# Minibinder mutants against a ribonuclease P protein

The target was the ribonuclease P protein component from Nitrospirota.

Target sequence: MKYGSWVSKLKYKIRAGWEYRYIYRNGRRKANRYFVLYYLKTNLGYSRFGISVNRKLGGAVKRNRIKRLIREIIRLRDDAKQMGLDMVIIAREGMIGVNYKEANDAFGNLIAHLEA

Starting binder sequence: EEEEEGEEAYADLRDELGWFNDPDFQEWLIEKMGIDPATVEFTEENIPDYAAIVAGYENDEDDAEEQ

Here is the predicted structure of the unmutated complex.
């Protein structure tokens, strides 16, 4: 792959503050011990993602690890990408010390029964 | 496991507002957004607005790291 810009920067990222505000005010919310998900149906034909990690979850190293786990989950989950939703993913305390498999299973359970 | 927490409006977003106590965030807020953190008053109605600003900060941090 020449440049590999598949998830983080181009098509799948929610970038503008207006978009976050709109999703928070108008979207639906679902949560478990690992994540809070704010989501909203879009007309783009694909999903976009935002990631937020509360500063209470740890220092920069720990928070960056959580962000990397979430980015990797999104990178590999074509089902999430094809749901046609804007999704803001807020990490919760269940993400502290979690491995990829646990995080991915938790995310999968979260999105399994969304109402859009 | 809990799927929804509807008791308090935006409680999980309110937790994100803890960033307003972070010195690096405060510097960013002044320099990039032109907002003096000392003038900010949180209300139940404006929590989503400030949570969205926090999300913008986190995006700027991610972009800088990925140069």
């Amino acid at each position: 792959m020449k440049y590999g810009s598949w998830v983080s920067k181009l098509k799948y990222k929610i970038r503008a503050g207006w978009e976050y505000r709109y999703i928070y005010r108008n979207g639906r919310r679902k949560a478990n011990r690992y994540f809070v998900l704010y989501y909203l149906k879009t007309n783009l034909g694909y999903s976009r993602f935002g990631i937020s990690v509360n500063r209470k979850l740890g220092g920069a190293v720990k928070r960056n690890r959580i962000k990397r786990l979430i980015r990797e989950i999104i990178r590999l989950r074509d089902d999430a990408k094809q749901m046609g939703l804007d999704m803001v993913i807020i990490a919760r305390e269940g993400m502290i010390g979690v491995n990829y498999k646990e995080a991915n299973d938790a995310f999968g359970n979260l999105i399994a029964h969304l109402e859009a | 496991e809990e799927e929804e927490e509807g008791e308090e409006a935006y409680a999980d977003l309110r937790d994100e507002l803890g960033w307003f106590n972070d010195p690096d965030f405060q510097e960013w807020l002044i320099e990039k957004m032109g907002i003096d953190p000392a003038t900010v008053e949180f209300t139940e109605e404006n929590i989503p607005d400030y949570a969205a600003i926090v999300a913008g900060y986190e995006n700027d941090e991610d972009d800088a790291e990925e140069q």

Every verdict on binding here was computed from a predicted structure, and nothing was measured.

Mutant 1. E2L and E4D changed two glutamates in the binder's N-terminal loop, which only grazed the target's A31 and R29, respectively. By the model, the mutant was about as likely to bind as the starting sequence, which remained the working design. Neither new residue settled against the target, suggesting that these two charges had contributed little.

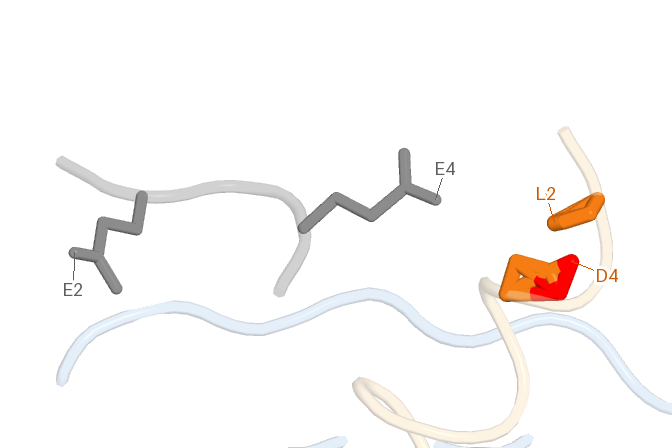
E2L and E4D, with the old binder overlaid on the new pose, old side chains gray and new ones orange; target residues, blue elsewhere, are too distant to appear. Dashes in these pictures mark polar contacts in a single prediction; the text follows the consensus of the predictions, so the two can differ.

Mutant 2. E3R reversed a loop charge at the fringe of target A31, and L13V shortened a helix 1 leucine that lay against target Y24 and Y38. Binding became less likely in the model, and both changes were dropped. Binder R3 leaned on target R29, while V13 still touched both tyrosines. Valine may have filled that space less well, though an arginine near a basic target could also have been responsible.

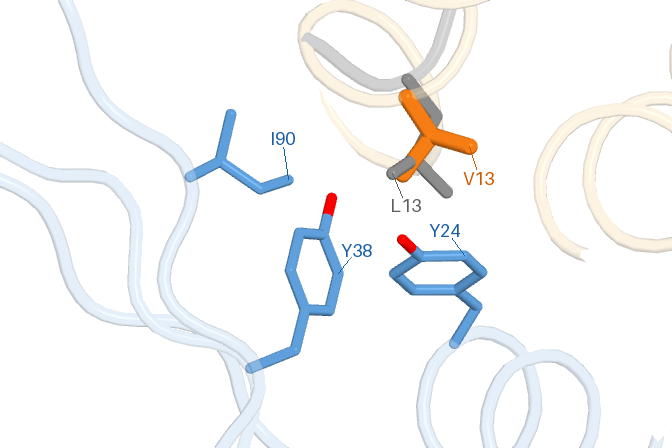
L13V beside target Y24, Y38 and I90.

Mutant 3. W19L removed a helix 1 ring that rested on target R55 and R63. It came with N59D in helix 3, where the asparagine touched target K13 and Y20 and hydrogen-bonded to Y20 and the I14 backbone. The model judged the pair less likely to bind. L19 kept only R55, and D59 lost the backbone bond, as expected of a carboxylate with no hydrogen to donate. Either loss could have mattered.

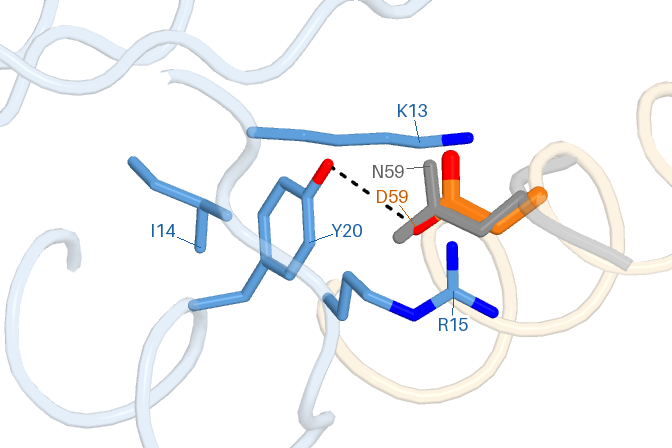
N59D among target K13, I14, R15 and Y20.

Mutant 4. E58Q neutralized a helix 3 glutamate that hydrogen-bonded to target S52 and the V53 backbone and formed a salt bridge with K67. This mutant was predicted to be more likely to bind and became the working design. Q58 kept both hydrogen bonds and fitted against S52, V53 and K67, while binder W19 gained a bond to the V53 backbone. An amide, able to both donate and accept, probably suited this target strand better than a charge did.

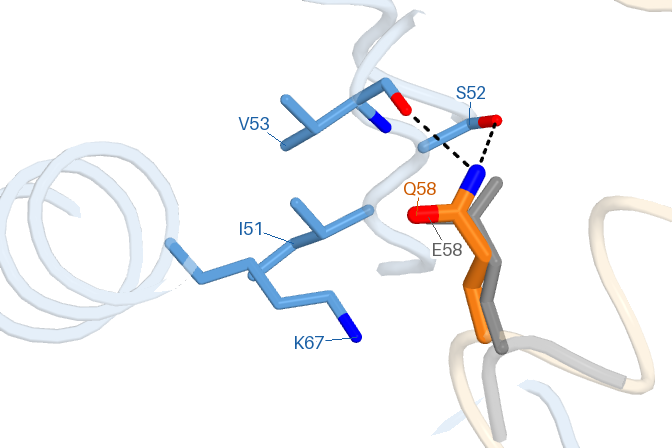
E58Q with target I51, S52, V53 and K67.

Mutant 5. D15L and D22Q replaced two binder aspartates that formed salt bridges with target K56 and R55, respectively. The result was far less likely to bind, by the model, and was discarded. L15 retained a main-chain bond to target N54, and Q22 hydrogen-bonded to R55, but both salt bridges were gone. Losing two negative charges beside this basic patch was a plausible cause, although their shares could not be separated.

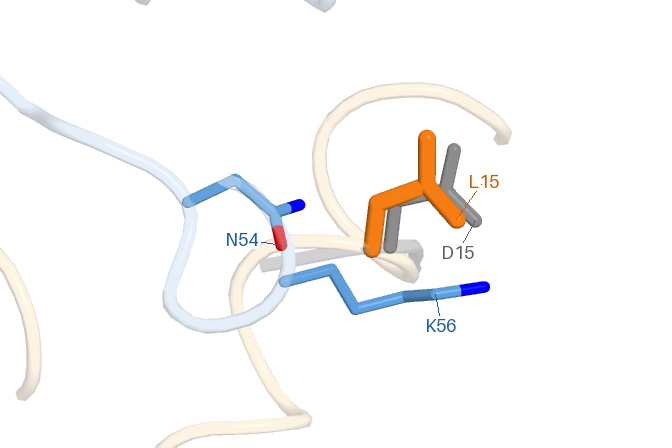
D15L near target N54 and K56.

Mutant 6. E16Q altered a helix 1 glutamate that hydrogen-bonded to target S52 and N54 and lay against N54 and I90. The predicted likelihood of binding hardly moved, so the working design kept E16. Glutamine preserved the S52 bond and the packing against N54, which suggested that the charge here was dispensable.

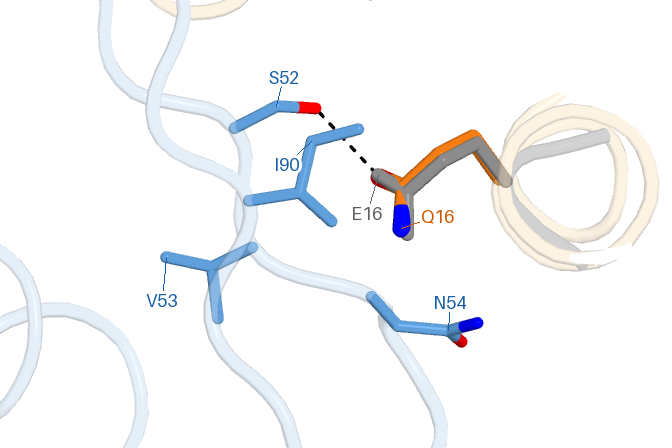
E16Q with target S52, V53, N54 and I90.

Mutant 7. W19K replaced the tryptophan that contacted target R55, R63 and the V53 backbone, while E61Q neutralized a helix 3 partner of target K67. In the model, this made binding far less likely. Neither new residue held a stable contact, the binder shifted, and its E16 and D22 lost packing. Putting a positive charge in place of a ring beside two arginines was probably costly, though E61Q may have contributed.

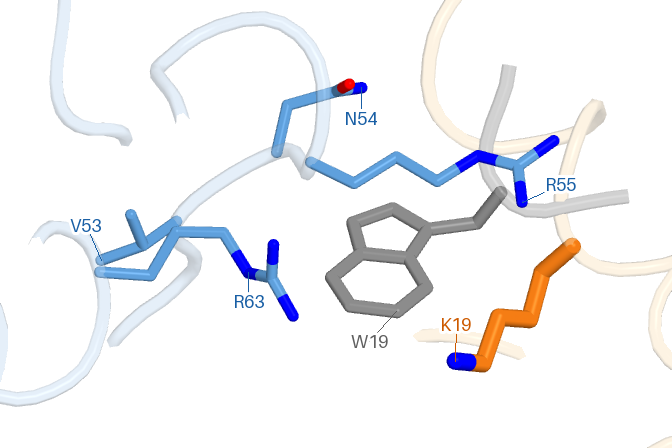
W19K with target V53, N54, R55 and R63.

Mutant 8. E2K changed a loop residue with no lasting target contact, and L13I reshaped the leucine lying on target Y24 and Y38. The pair came out far less likely to bind in the prediction. Binder K2 stayed free and I13 still met both tyrosines, so the local contacts did not explain so large a drop. A poor fit for the β-branched side chain and the added positive charge were both possibilities.

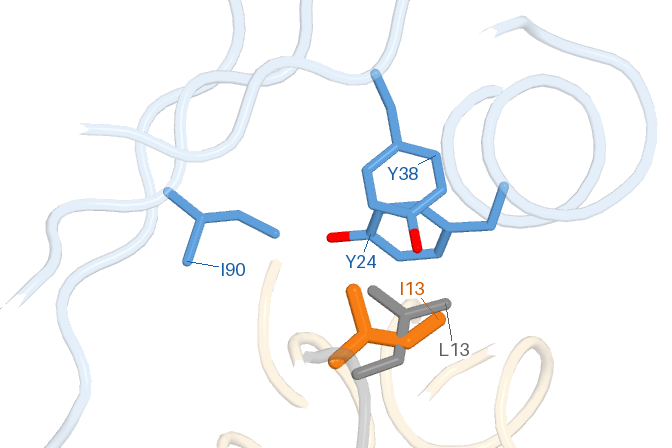
L13I beside target Y24, Y38 and I90.

Mutant 9. E3G removed a loop side chain that had no regular partner on the target. Modelled binding was about as likely as before, and the change was not kept. Glycine found no partner either, consistent with a position outside the interface at this stage.

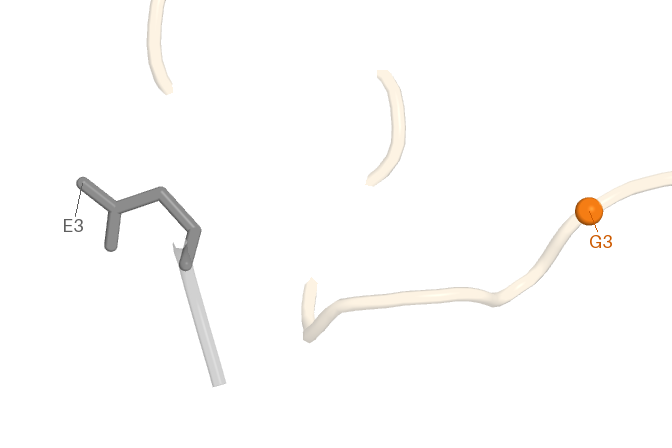
E3G, with the old binder overlaid on the new pose and no target residue near enough to draw.

Mutant 10. L13E put an acid in place of the leucine against target Y24 and Y38, and D22E lengthened the aspartate paired with target R55. The model rated this mutant far less likely to bind. It could not place the binder reliably, leaving no new contacts to interpret. The cost of burying a carboxylate at a hydrophobic contact seemed a likelier cause than the conservative change at 22.

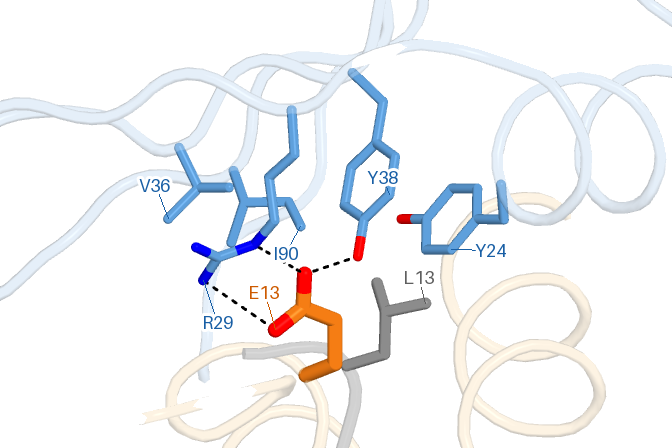
L13E with target Y24, R29, V36, Y38 and I90.

Mutant 11. E16N shortened the residue contacting target S52, N54 and I90, while E66H changed one near the binder's C-terminus that by then had no persistent contact. The mutant was neither more nor less likely to bind, by the model, and the working design stood. N16 kept only the S52 hydrogen bond, and H66 stayed unengaged. As in mutant 6, a polar group reaching S52 appeared to be enough.

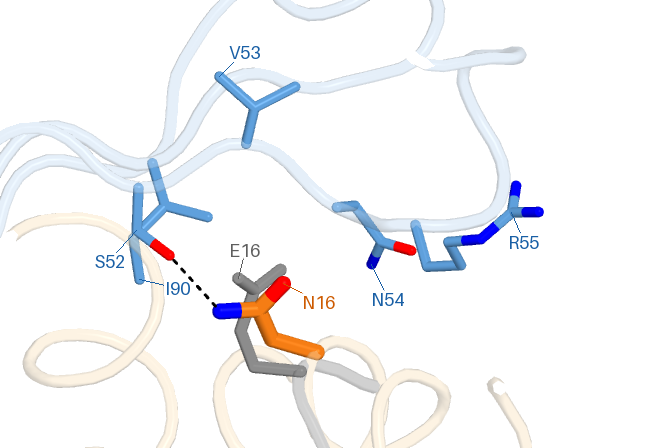
E16N with target S52, V53, N54, R55 and I90.

Mutant 12. D12F and D15E changed two helix 1 aspartates. D12 had paired with target R29 and touched V36, and D15 had bonded to target N54 and K56. Together the changes made binding more likely in the model, and both entered the working design. F12 lay across target A31, V36 and R92, E15 formed a salt bridge with R92, and the binder's N-terminal loop settled along the target strand, with a backbone-to-backbone bond from E3 to A31. Broader coverage of the sheet probably helped, but neither change was tested alone.

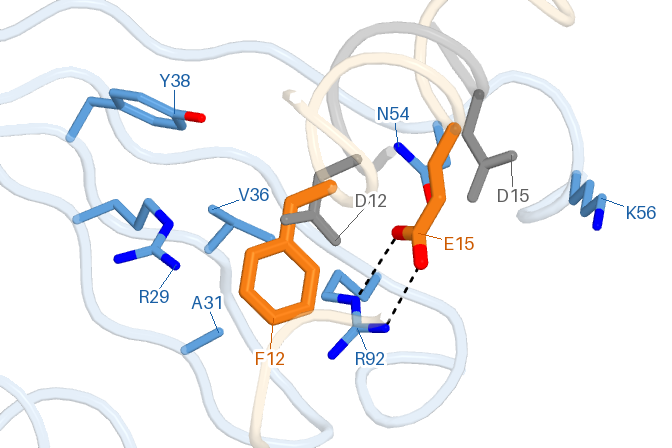
D12F and D15E with target R29, A31, V36, N54, K56 and R92.

Mutant 13. G18D added an acid where the binder had just brushed target R55, and E61Q removed one that paired with target R63 and K67. Predicted binding stayed about as likely, and neither change was adopted. D18 formed a salt bridge with R55, while Q61 let go of the target. Gain and loss may have cancelled, or both may have been small. Either way, the result pointed toward W19K as the main problem in mutant 7.

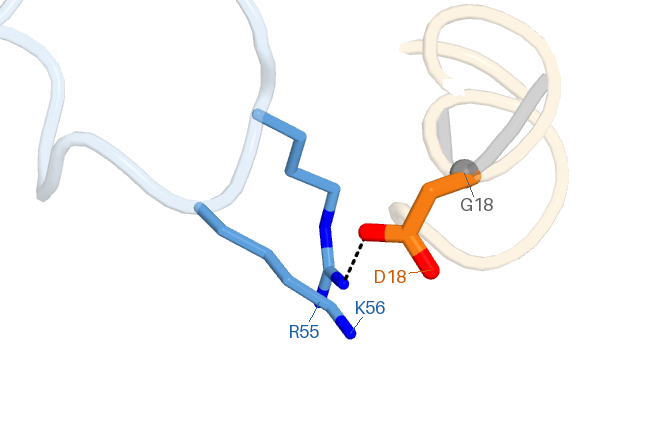
G18D near target R55 and K56.

Mutant 14. E16N was combined with Q58L. Both old residues hydrogen-bonded to target S52, with E16 also reaching N54 and I90, and Q58 bonding to K67 and the V53 backbone. The mutant was far less likely to bind, according to the model, which found no dependable arrangement for the complex. Since E16N had been tolerated in an earlier background, suspicion fell on the loss of the amide at 58.

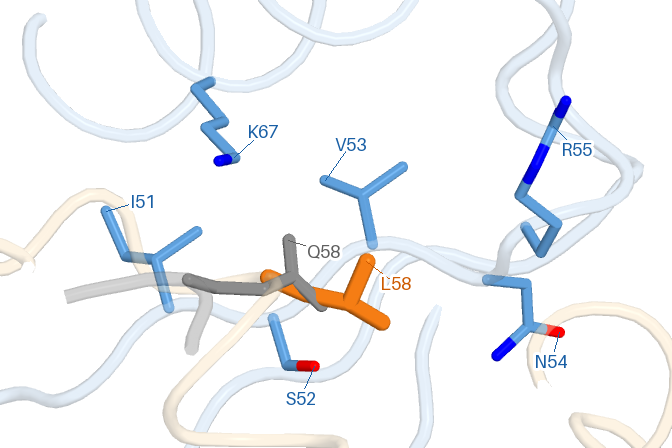
Q58L, overlaid on the earlier design's pose, with target I51 through R55 and K67.

Mutant 15. F12L removed the ring lying on target A31, V36 and R92, and Q58L again replaced the amide bonded to target S52, V53 and K67. The computed likelihood of binding fell steeply. L12 reached only V36, L58 touched S52 without hydrogen bonding, and the binder's loop lost its backbone bond to A31. This fitted a need for polar bonds at 58, although the smaller side chain at 12 could have shared the blame.

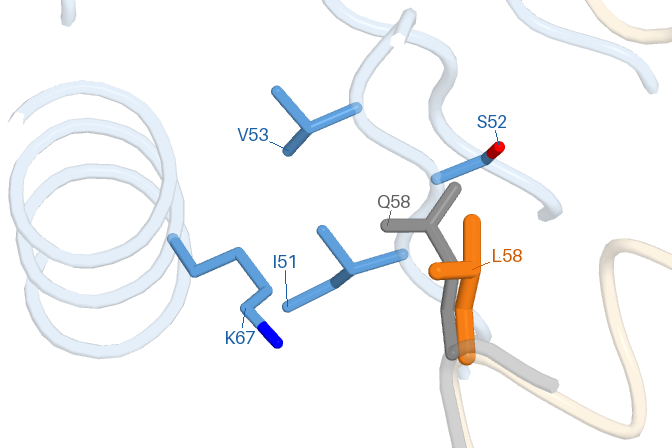
Q58L with target I51, S52, V53 and K67.

Mutant 16. L13W enlarged the leucine against target Y24 and Y38, while D49Y replaced a helix 3 aspartate that touched target R21 and paired with R25. By the model, binding was far less likely. No trustworthy pose emerged, so the cause remained uncertain. Tryptophan may have crowded the tyrosines, and Y49 could not have supplied the salt bridge.

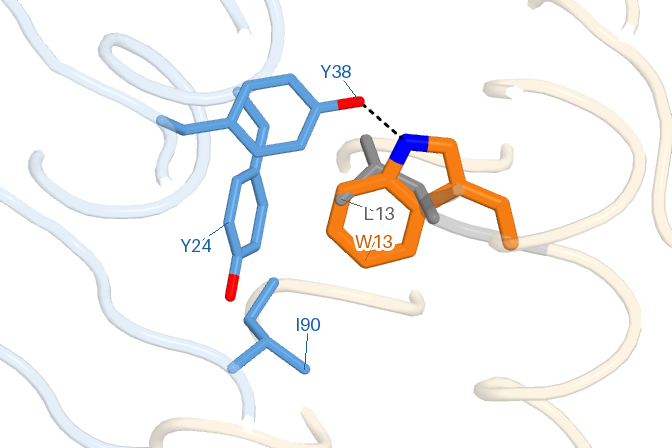
L13W beside target Y24, Y38 and I90.

Mutant 17. L13V again trimmed the leucine on target Y24 and Y38, this time with D63E, which lengthened an acid paired with target K13 and R15. The prediction made this mutant far less likely to bind than the working design. V13 kept both tyrosines, E63 paired with target K2 and K13, and the binder's loop lost contacts with R29, A31 and R92. A second setback with valine hinted that leucine's shape mattered, without clearing D63E.

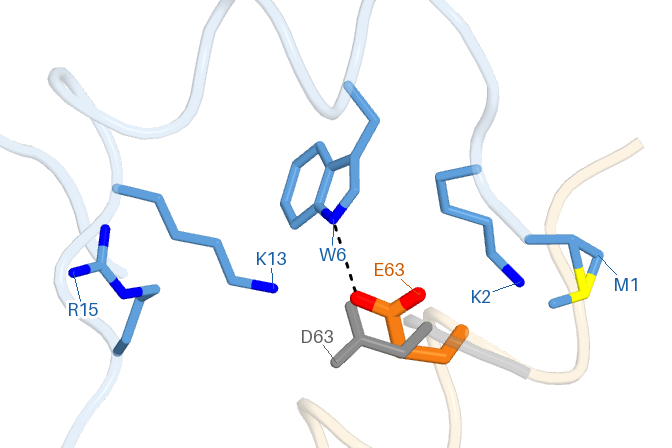
D63E among target M1, K2, W6, K13 and R15.

Mutant 18. W19Y exchanged the ring that met target R55, R63 and the V53 backbone, and A55M extended a helix 3 alanine that touched only target Y20. The model found the mutant more likely to bind, and it became the working design. Y19 preserved the tryptophan's contacts, adding packing against N54 and a hydrogen bond to R63. M55 reached beyond Y20 to target G50, I51, S52 and V88, apparently filling space over the sheet. Either change, or both, could have produced the gain.

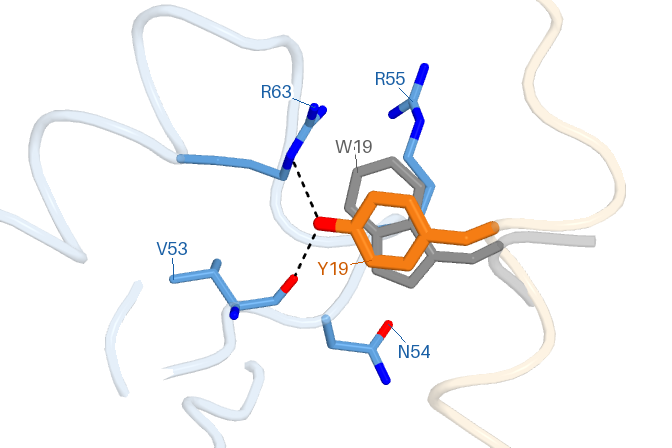
W19Y with target V53, N54, R55 and R63.

Mutant 19. E3L replaced the loop glutamate that now paired with target R92 and bonded through its backbone to A31. The modelled chance of binding was essentially unchanged, so E3 stayed. L3 kept the backbone bond and traded the salt bridge for contact with target A31 and N32. The main chain probably mattered more here than the side chain.

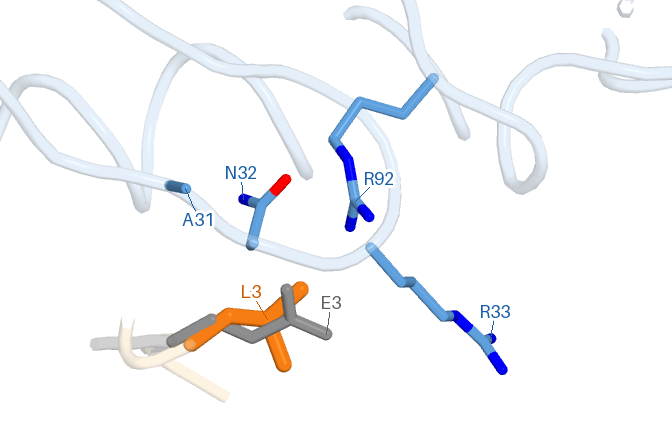
E3L with target A31, N32, R33 and R92.

The best design overall was mutant 18, which carried D12F, D15E, W19Y, A55M and E58Q. By the model, it was far more likely to bind than the starting sequence, and its interface was predicted with confidence.

Final binder sequence: EEEEEGEEAYAFLREELGYFNDPDFQEWLIEKMGIDPATVEFTEENIPDYAAIVMGYQNDEDDAEEQ

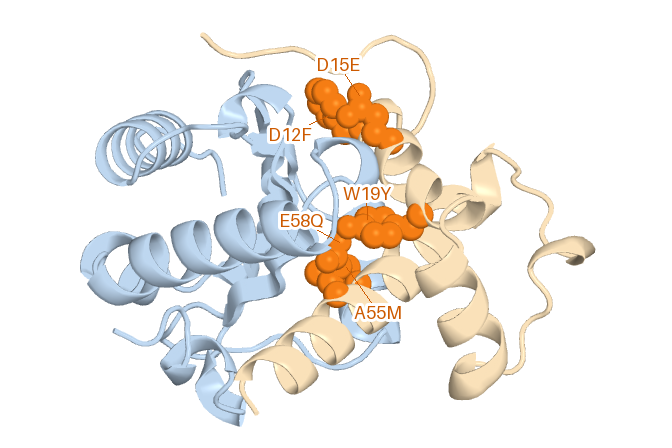
The final complex, with the target pale blue, the binder pale orange and side chains that differ from the start as orange spheres.

The predictions favored a binder that covered the target's sheet and neighboring tyrosines with well-fitted hydrophobic groups: phenylalanine at 12 over target A31 and V36, leucine at 13 against Y24 and Y38, and methionine at 55 between Y20 and the sheet. Along target S52 and V53 they favored hydrogen bonding, from glutamine at binder position 58 and an acid or amide at 16. Position 19 did best with an aromatic ring that could donate a hydrogen bond while lying against target R55 and R63. Around this center, binder acids at 22, 49, 62 and 63 met the target's arginines and lysines.

The predictions argued against leucine at 58, leucine or lysine at 19, and removing the acids at 15 and 22 together. Every mutant that replaced L13 also fared worse, whether the substitute was β-branched, charged or bulky. Only E58Q improved the prediction as a single change, so most of these preferences were inferred from pairs.